# Side-chain changes in a minibinder for a HAD hydrolase

The target is a HAD hydrolase family protein from Acidobacteriota, or possibly one domain of it.

Target sequence: MGLENLARIRAIVSDVDGVLTGGEIVVTESGENKTFNVRDGLGMSLFLKAGFQFALLSGRESKAVRLRARELGLGAVKVGRLDKETAFAEILSELNLEADQVAYIGDDLPDLAPIRLAGIGFCPANAVDEVRAAADYVIPVEGGRGVVRHVVEMILKSQNLWERCVAAFEPRGTVSAES

Starting minibinder: MRRRLTPEELAREAQRMFDEVLAEIEGADGEEAFRIYNEAARAIASGELRKAYGEERMVRLFDAALERMQQ

Predicted complex (target, then binder):
Amino acid sequence: MGLENLARIRAIVSDVDGVLTGGEIVVTESGENKTFNVRDGLGMSLFLKAGFQFALLSGRESKAVRLRARELGLGAVKVGRLDKETAFAEILSELNLEADQVAYIGDDLPDLAPIRLAGIGFCPANAVDEVRAAADYVIPVEGGRGVVRHVVEMILKSQNLWERCVAAFEPRGTVSAES
Amino acid sequence: MRRRLTPEELAREAQRMFDEVLAEIEGADGEEAFRIYNEAARAIASGELRKAYGEERMVRLFDAALERMQQ
Repeated sequence: MGLENLARIRAIVSDVDGVLTGGEIVVTESGENKTFNVRDGLGMSLFLKAGFQFALLSGRESKAVRLRARELGLGAVKVGRLDKETAFAEILSELNLEADQVAYIGDDLPDLAPIRLAGIGFCPANAVDEVRAAADYVIPVEGGRGVVRHVVEMILKSQNLWERCVAAFEPRGTVSAES
Repeated sequence: MRRRLTPEELAREAQRMFDEVLAEIEGADGEEAFRIYNEAARAIASGELRKAYGEERMVRLFDAALERMQQ
């Protein structure tokens, strides 16, 4: 495991439940509701703006996931896909990337295959034991609490792109004063 | 077999482990710092010790490793 692998990354593929969410679902007469983290949302937007790709891979069918992906402009969305090894291969083909260019974030047993196949595997702090053992990095927060944001920041920092993202939010006319 | 640790004993153990891991991270280069962080994250990850250790400490260790990576 080496920091060189971070430099090769051009995309993130993420599980949803237990990563973007805390793993709880609310089942109502109108369907299932999910709670997403707004820091993850900005993280994904910044990642896309930096020229990277972002995809979601979920074992559950979900209108909420499709809506969130559309809102953020994500590249690929696979829902209702219990065989994540096959779905991961389809995502690689759709993104036109090799596995060693992709980071995968997962928290549960179906994520083991993508974690082992991806160039870098990540998991939240509360991932199941087997996934925490297989992932290359354990993120220090639980699912739903900014896991994706941490991964985005780590990758962008490793490629010297994070400060540029921050600079876009500084007051106009001051960008050159601090270099 | 050792009895279960009290909350106070767990808190002291969590602080001791945190202090040791942080010192090791701060003395390492970026690759080694993340290796040390990951070992700690896996070792602390379950049960009553994880609760006593706390998210804030884990975030601090992760941030320390990131700082070493950027040097």

All structures and binding effects here are computed estimates, and confirming them would take experiments.

## M58->R

What happens when arginine replaces M58 in the binder's fourth helix?

Prediction: The variant is expected to be a much weaker binder than the starting design, which remains the reference for comparison. M58 rests against the target's P140, whereas the arginine variant cannot be placed reliably on the target. A plausible reason is that a proline ring offers a nonpolar surface, with nothing to compensate a buried charge.

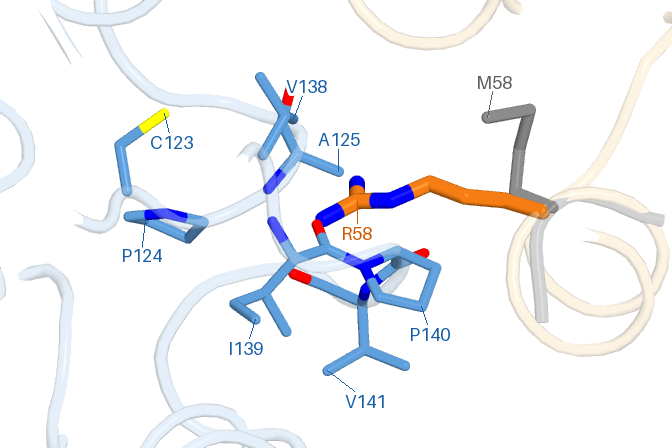
M58->R laid onto the starting design's pose near target V138, I139, P140 and V141, with the old side chain gray, the new one orange and target residues blue. Throughout, dashed lines are the polar contacts of just the one model drawn; some don't hold up in repeat predictions, and the text doesn't count them.

## A65->M

How does methionine fare in place of the small A65, further along that helix?

Prediction: The modelled interaction gets much weaker, so alanine stays. A65 has no consistent contact with the target, and methionine leaves the binder's placement uncertain. Contacts do not explain this, though the longer side chain may crowd the binder's own helices.

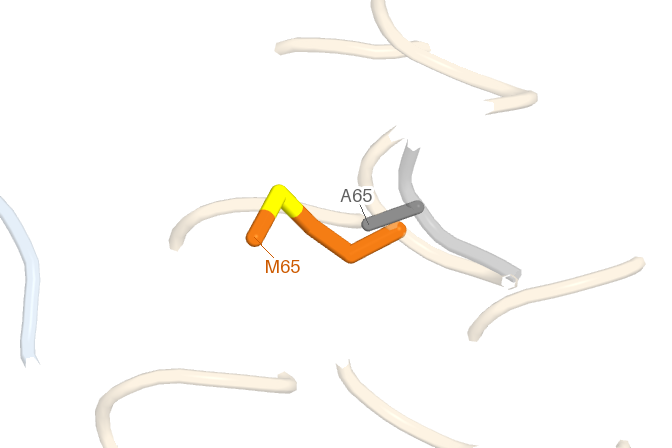
A65->M, with no target residue near enough to draw.

## E31->F

What does phenylalanine do at E31, in the binder's second helix?

Prediction: This variant is predicted to bind more weakly and is set aside. E31 lies against target G2 and L3 and hydrogen-bonds to the L3 backbone. Phenylalanine meets L3 and E4 but cannot make that bond. Elsewhere, binder F34 reaches L3 while binder M69 loses target K157. A bulky ring may fit poorly beside the start of the target chain.

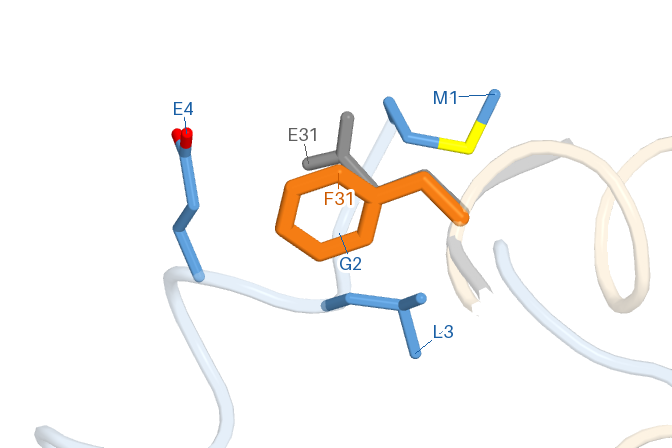
E31->F beside target M1, G2, L3 and E4.

## Q70->L

Near the end of the binder's fourth helix, what comes of exchanging Q70 for leucine?

Prediction: Predicted binding is stronger, and this variant becomes the reference. Glutamine touches target K157, while leucine touches both K157 and S158. Lysine has a long hydrocarbon stem beneath its charge, which probably suits a nonpolar neighbor. Binder M69 also gains target L6. The improvement comes even though binder E31 loses its contact and hydrogen bond with L3, and binder N38 loses contact with Y137.

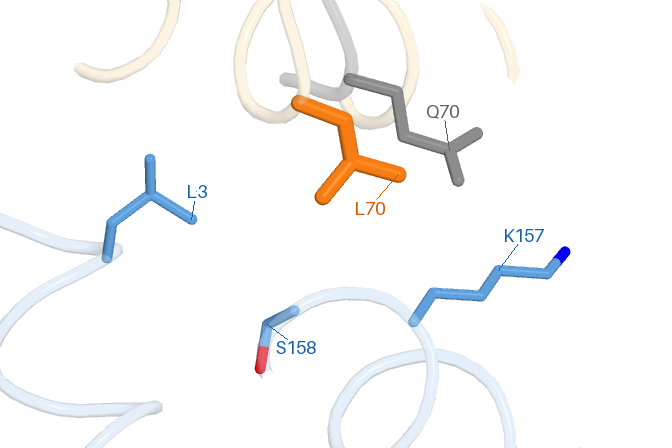
Q70->L with target L3, K157 and S158.

## F62->W

How does the binder respond when the ring of F62, on the same helix, is enlarged to tryptophan?

Prediction: The variant is predicted to bind more tightly, so W62 joins L70 in the reference. Phenylalanine contacts target I139, P140 and M154. Tryptophan keeps these and adds Y137 and H150. Its double ring appears to cover this largely hydrophobic patch more fully, bridging a target loop and the neighboring helix.

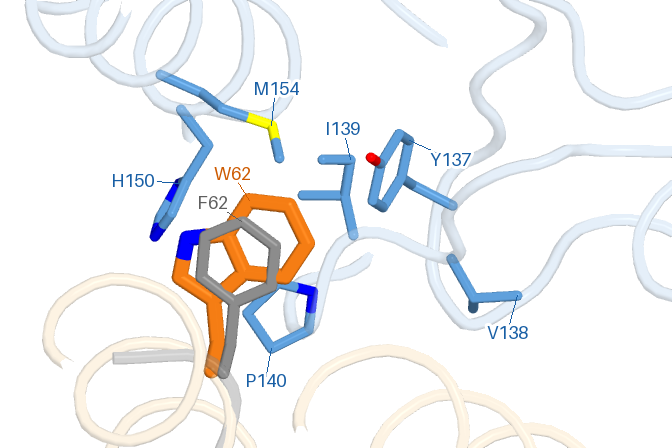
F62->W among target Y137, V138, I139, P140, H150 and M154.

## A45->G

What follows from trimming A45, in the loop after the binder's second helix, to glycine?

Prediction: The modelled interaction gets stronger, and G45 is carried forward with W62 and L70. Alanine only grazes target A125 and R132, and glycine retains just a faint touch on R132. Next door, however, binder S46 gains contact with target N126. Removing the methyl group may give the loop the room or flexibility to settle against the target.

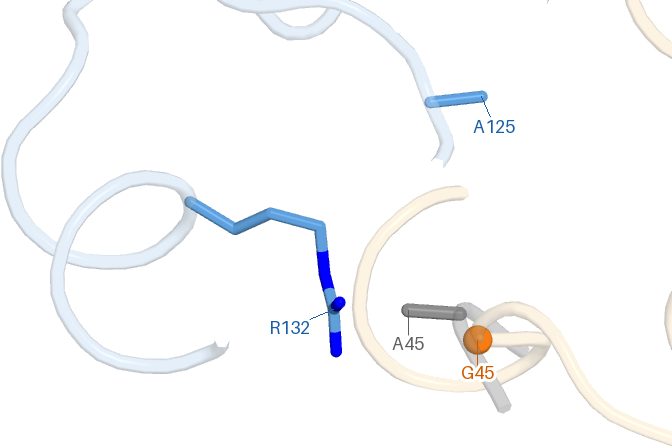
A45->G near target A125 and R132.

## L66->M

Does it matter whether position 66 of the binder's fourth helix holds leucine or methionine?

Prediction: Predicted binding is essentially unchanged, and the reference keeps leucine. L66 brushes target M154 and K157, and the longer methionine meets both more fully. Meanwhile, binder L70 loses target S158, so the gain and loss may cancel.

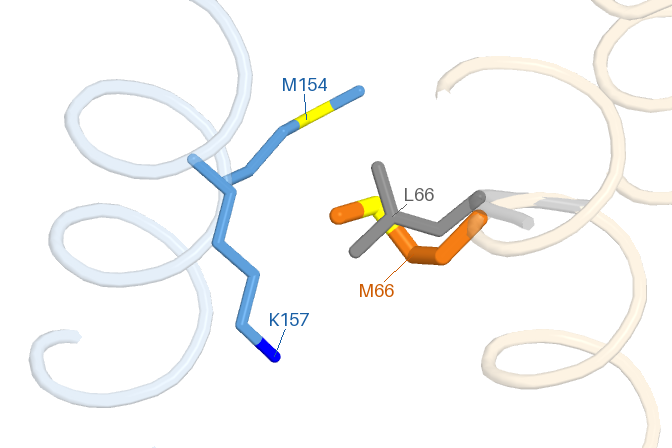
L66->M beside target M154 and K157.

## A65->M with G45, W62 and L70

What does methionine at binder position 65 do in the updated reference?

Prediction: The variant is expected to be a weaker binder, and alanine stays again. Neither side chain makes a lasting contact with the target. Yet binder Y37 loses its nonpolar contact with target V138, and binder N38 loses its hydrogen bond to that residue's backbone. Bulk on the fourth helix may thus disturb the second, which would also fit the earlier result here.

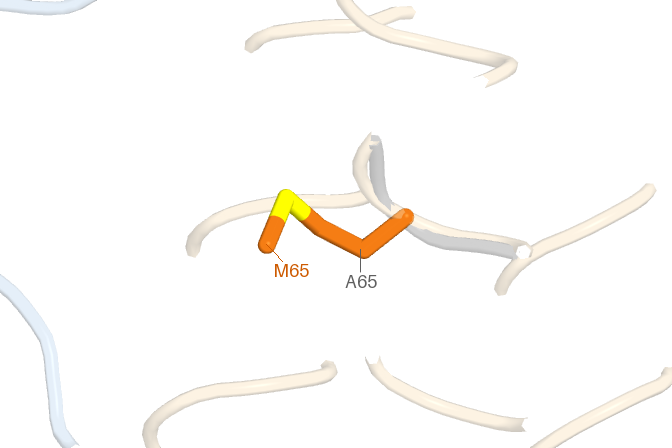
A65->M, with no target residue within drawing range.

## K51->R

What is the effect of swapping K51 for arginine in the binder's third helix?

Prediction: The modelled interaction holds about steady, and K51 is retained. Both side chains are long and positively charged, and neither engages the target consistently, so the swap has little to alter.

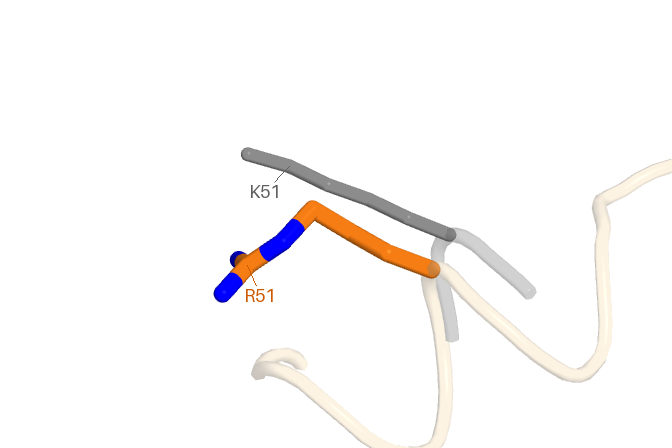
K51->R, with no target residue close enough to show.

## V59->I

What does one extra carbon do at V59, in the binder's fourth helix?

Prediction: The isoleucine variant is expected to bind about as well as the reference, which keeps valine. V59 sits against target P140, and isoleucine reaches V141 too. Either branched, nonpolar side chain seems adequate, and the added contact brings no clear benefit.

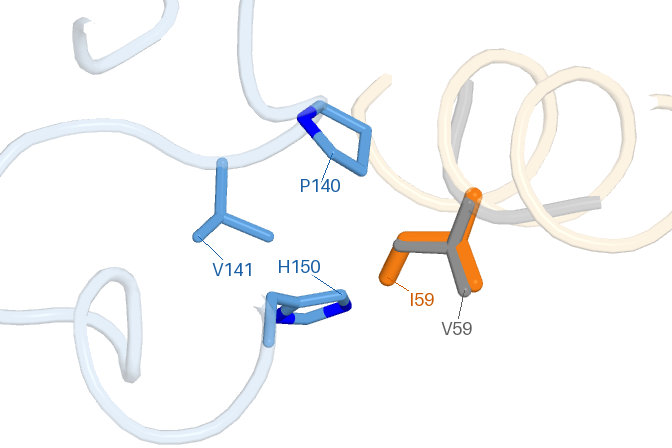
V59->I near target P140, V141 and H150.

## E55->K

What happens when the charge of E55, earlier in that helix, is reversed with lysine?

Prediction: Predicted binding is weaker, so glutamate stays. E55 lies along target V141 and R145 and forms a salt bridge with the arginine. Lysine keeps only the V141 contact. The likely cost is the lost charge pair, perhaps compounded by repulsion from R145.

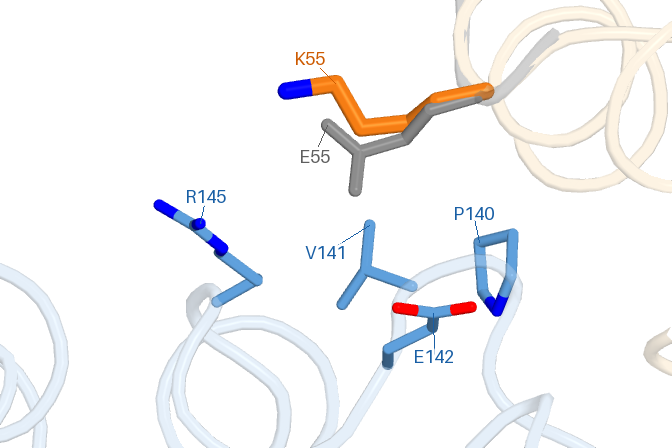
E55->K with target P140, V141, E142 and R145.

## Y37->L

How does leucine compare with Y37 in the binder's second helix?

Prediction: The variant is predicted to bind far more weakly and is dropped. Tyrosine both leans on target V138 and hydrogen-bonds to its backbone. Leucine, shorter and lacking a hydroxyl, no longer holds any contact with the target. Binder R42 also loses its bonds to the backbones of target R132 and A135, and binder S46 leaves N126. Y37 appears to anchor this whole stretch, though this change cannot separate the ring's role from the hydroxyl's.

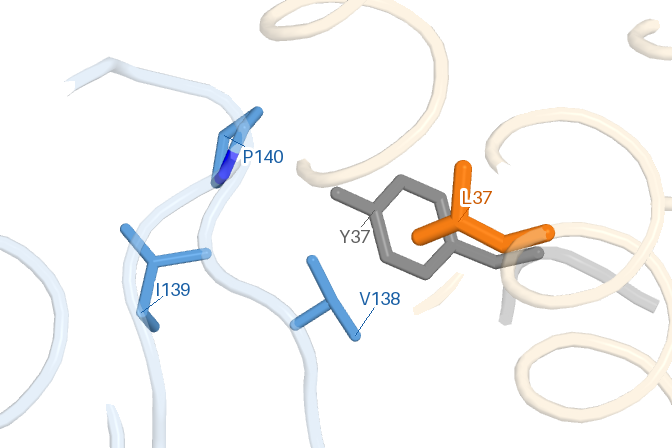
Y37->L beside target V138, I139 and P140.

## E55->F

Back at binder E55, what does an uncharged phenylalanine do?

Prediction: The modelled interaction gets weaker, leaving the reference as it is. The ring only skims target P140 and V141, and the salt bridge to R145 disappears. Binder S46 also loses N126, and binder R50 loses its hydrogen bond to the P140 backbone. Both lysine and phenylalanine give up the salt bridge, suggesting that the negative charge matters here.

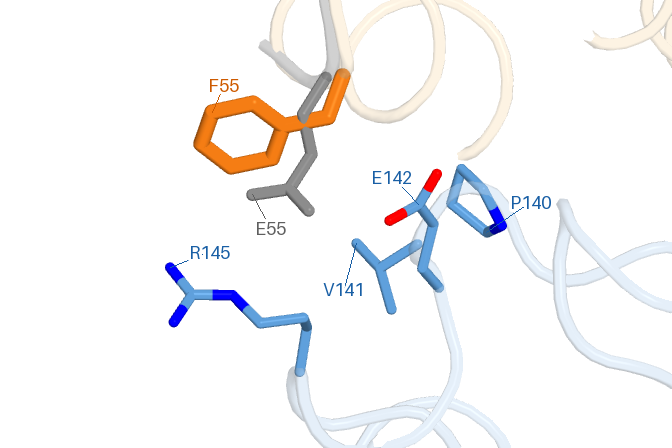
E55->F near target P140, V141, E142 and R145.

## N38->W

What results from putting tryptophan at N38, in the binder's second helix?

Prediction: Predicted binding is much weaker, and N38 is kept. Asparagine hydrogen-bonds to the backbones of target D136 and V138. Tryptophan trades those bonds for contacts with R132 and V138. Although binder V59 gains target H150, binder A41 loses V138 and binder R42 loses its bonds to R132 and A135. This exposed target backbone probably needs a compact polar partner, and a large ring may push the helix out of position.

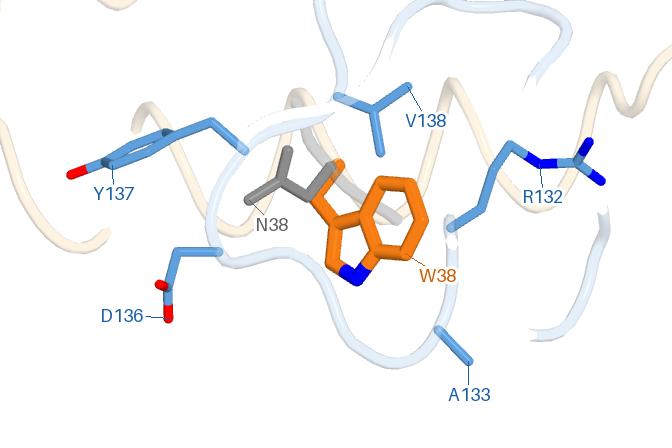
N38->W among target R132, A133, D136, Y137 and V138.

## E31->N

How does the shorter, neutral asparagine behave at binder E31?

Prediction: Little changes in the modelled interaction, and E31 remains. In the current reference, glutamate touches target M1 and hydrogen-bonds to the G2 backbone. Asparagine makes only glancing contact with M1, G2 and L3. Neither the charge nor the bond seems essential, so phenylalanine's earlier cost more likely reflects its bulk or hydrophobicity.

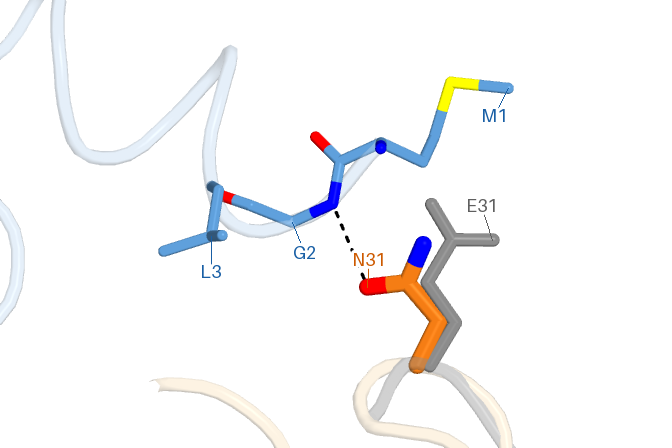
E31->N beside target M1, G2 and L3.

## W62->Q

What happens if glutamine takes the place of binder W62?

Prediction: This variant is expected to be a far weaker binder, so tryptophan stays. W62 spans target Y137, I139, P140, H150 and M154, while glutamine yields no dependable model of the complex. With tryptophan ahead of phenylalanine and glutamine well behind tryptophan, this patch seems to reward a broad aromatic surface.

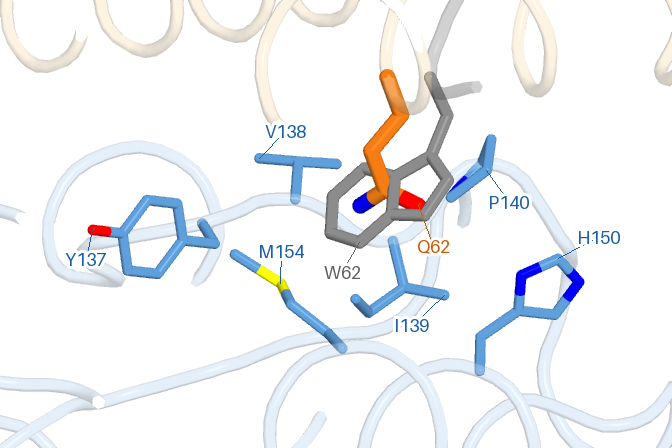
W62->Q among target Y137, V138, I139, P140, H150 and M154.

## M69->Q

And what does glutamine do at M69, late in the binder's fourth helix?

Prediction: Predicted binding stays about level, and the reference keeps methionine. M69 contacts target L3, L6 and M154, whereas glutamine contacts G2 and L3. This position may lie close enough to the rim of the interface to accept a polar side chain of similar length.

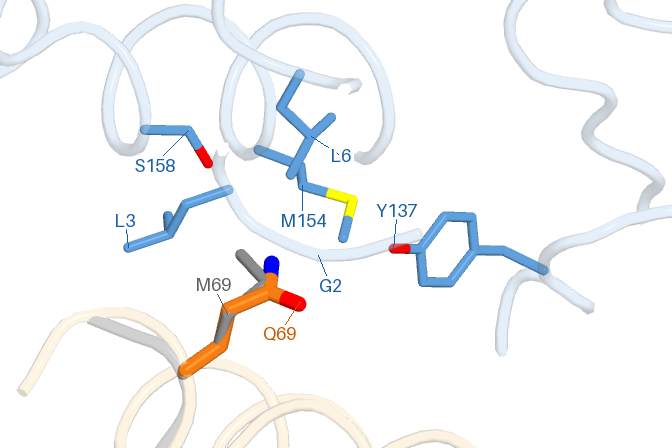
M69->Q with target G2, L3, L6, Y137, M154 and S158.

## The final design

The best design overall carries Q70->L, F62->W and A45->G. It is predicted to bind much more tightly than the starting design, and its interface is modelled with confidence.

Final minibinder: MRRRLTPEELAREAQRMFDEVLAEIEGADGEEAFRIYNEAARAIGSGELRKAYGEERMVRLWDAALERMLQ

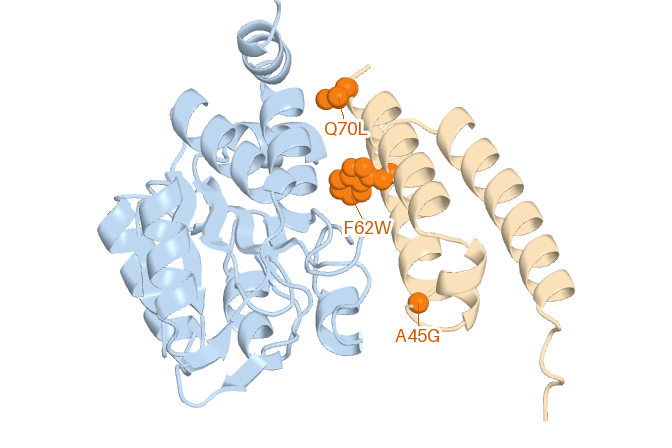
The whole final complex, with the target pale blue, the binder pale orange and the side chains that differ from the start as orange spheres.

## What this target wants from a binder

The predictions favor a nonpolar face on the binder's fourth helix. That means a large aromatic at 62, preferably tryptophan, over target Y137, I139, P140, H150 and M154. Alongside it, M58 and either valine or isoleucine at 59 meet target P140, and L70 meets target K157 and S158. An acidic side chain at binder position 55 pairs with target R145.

On the second helix, they favor hydrogen bonds to the target's backbone: binder Y37 to V138, and binder N38 to D136 and V138. Binder R42 adds bonds to R132 and A135, though it was never changed itself. Glycine is preferred to alanine at 45 in the following loop.

Binder positions 31, 51, 66 and 69 tolerate asparagine, arginine, methionine and glutamine respectively, with no predicted gain. The changes to avoid, going by the models, are large rings at 31 or 38, leucine at 37, loss of the negative charge at 55, arginine at 58, glutamine at 62, and added bulk at 65, even though that position faces no steady partner on the target.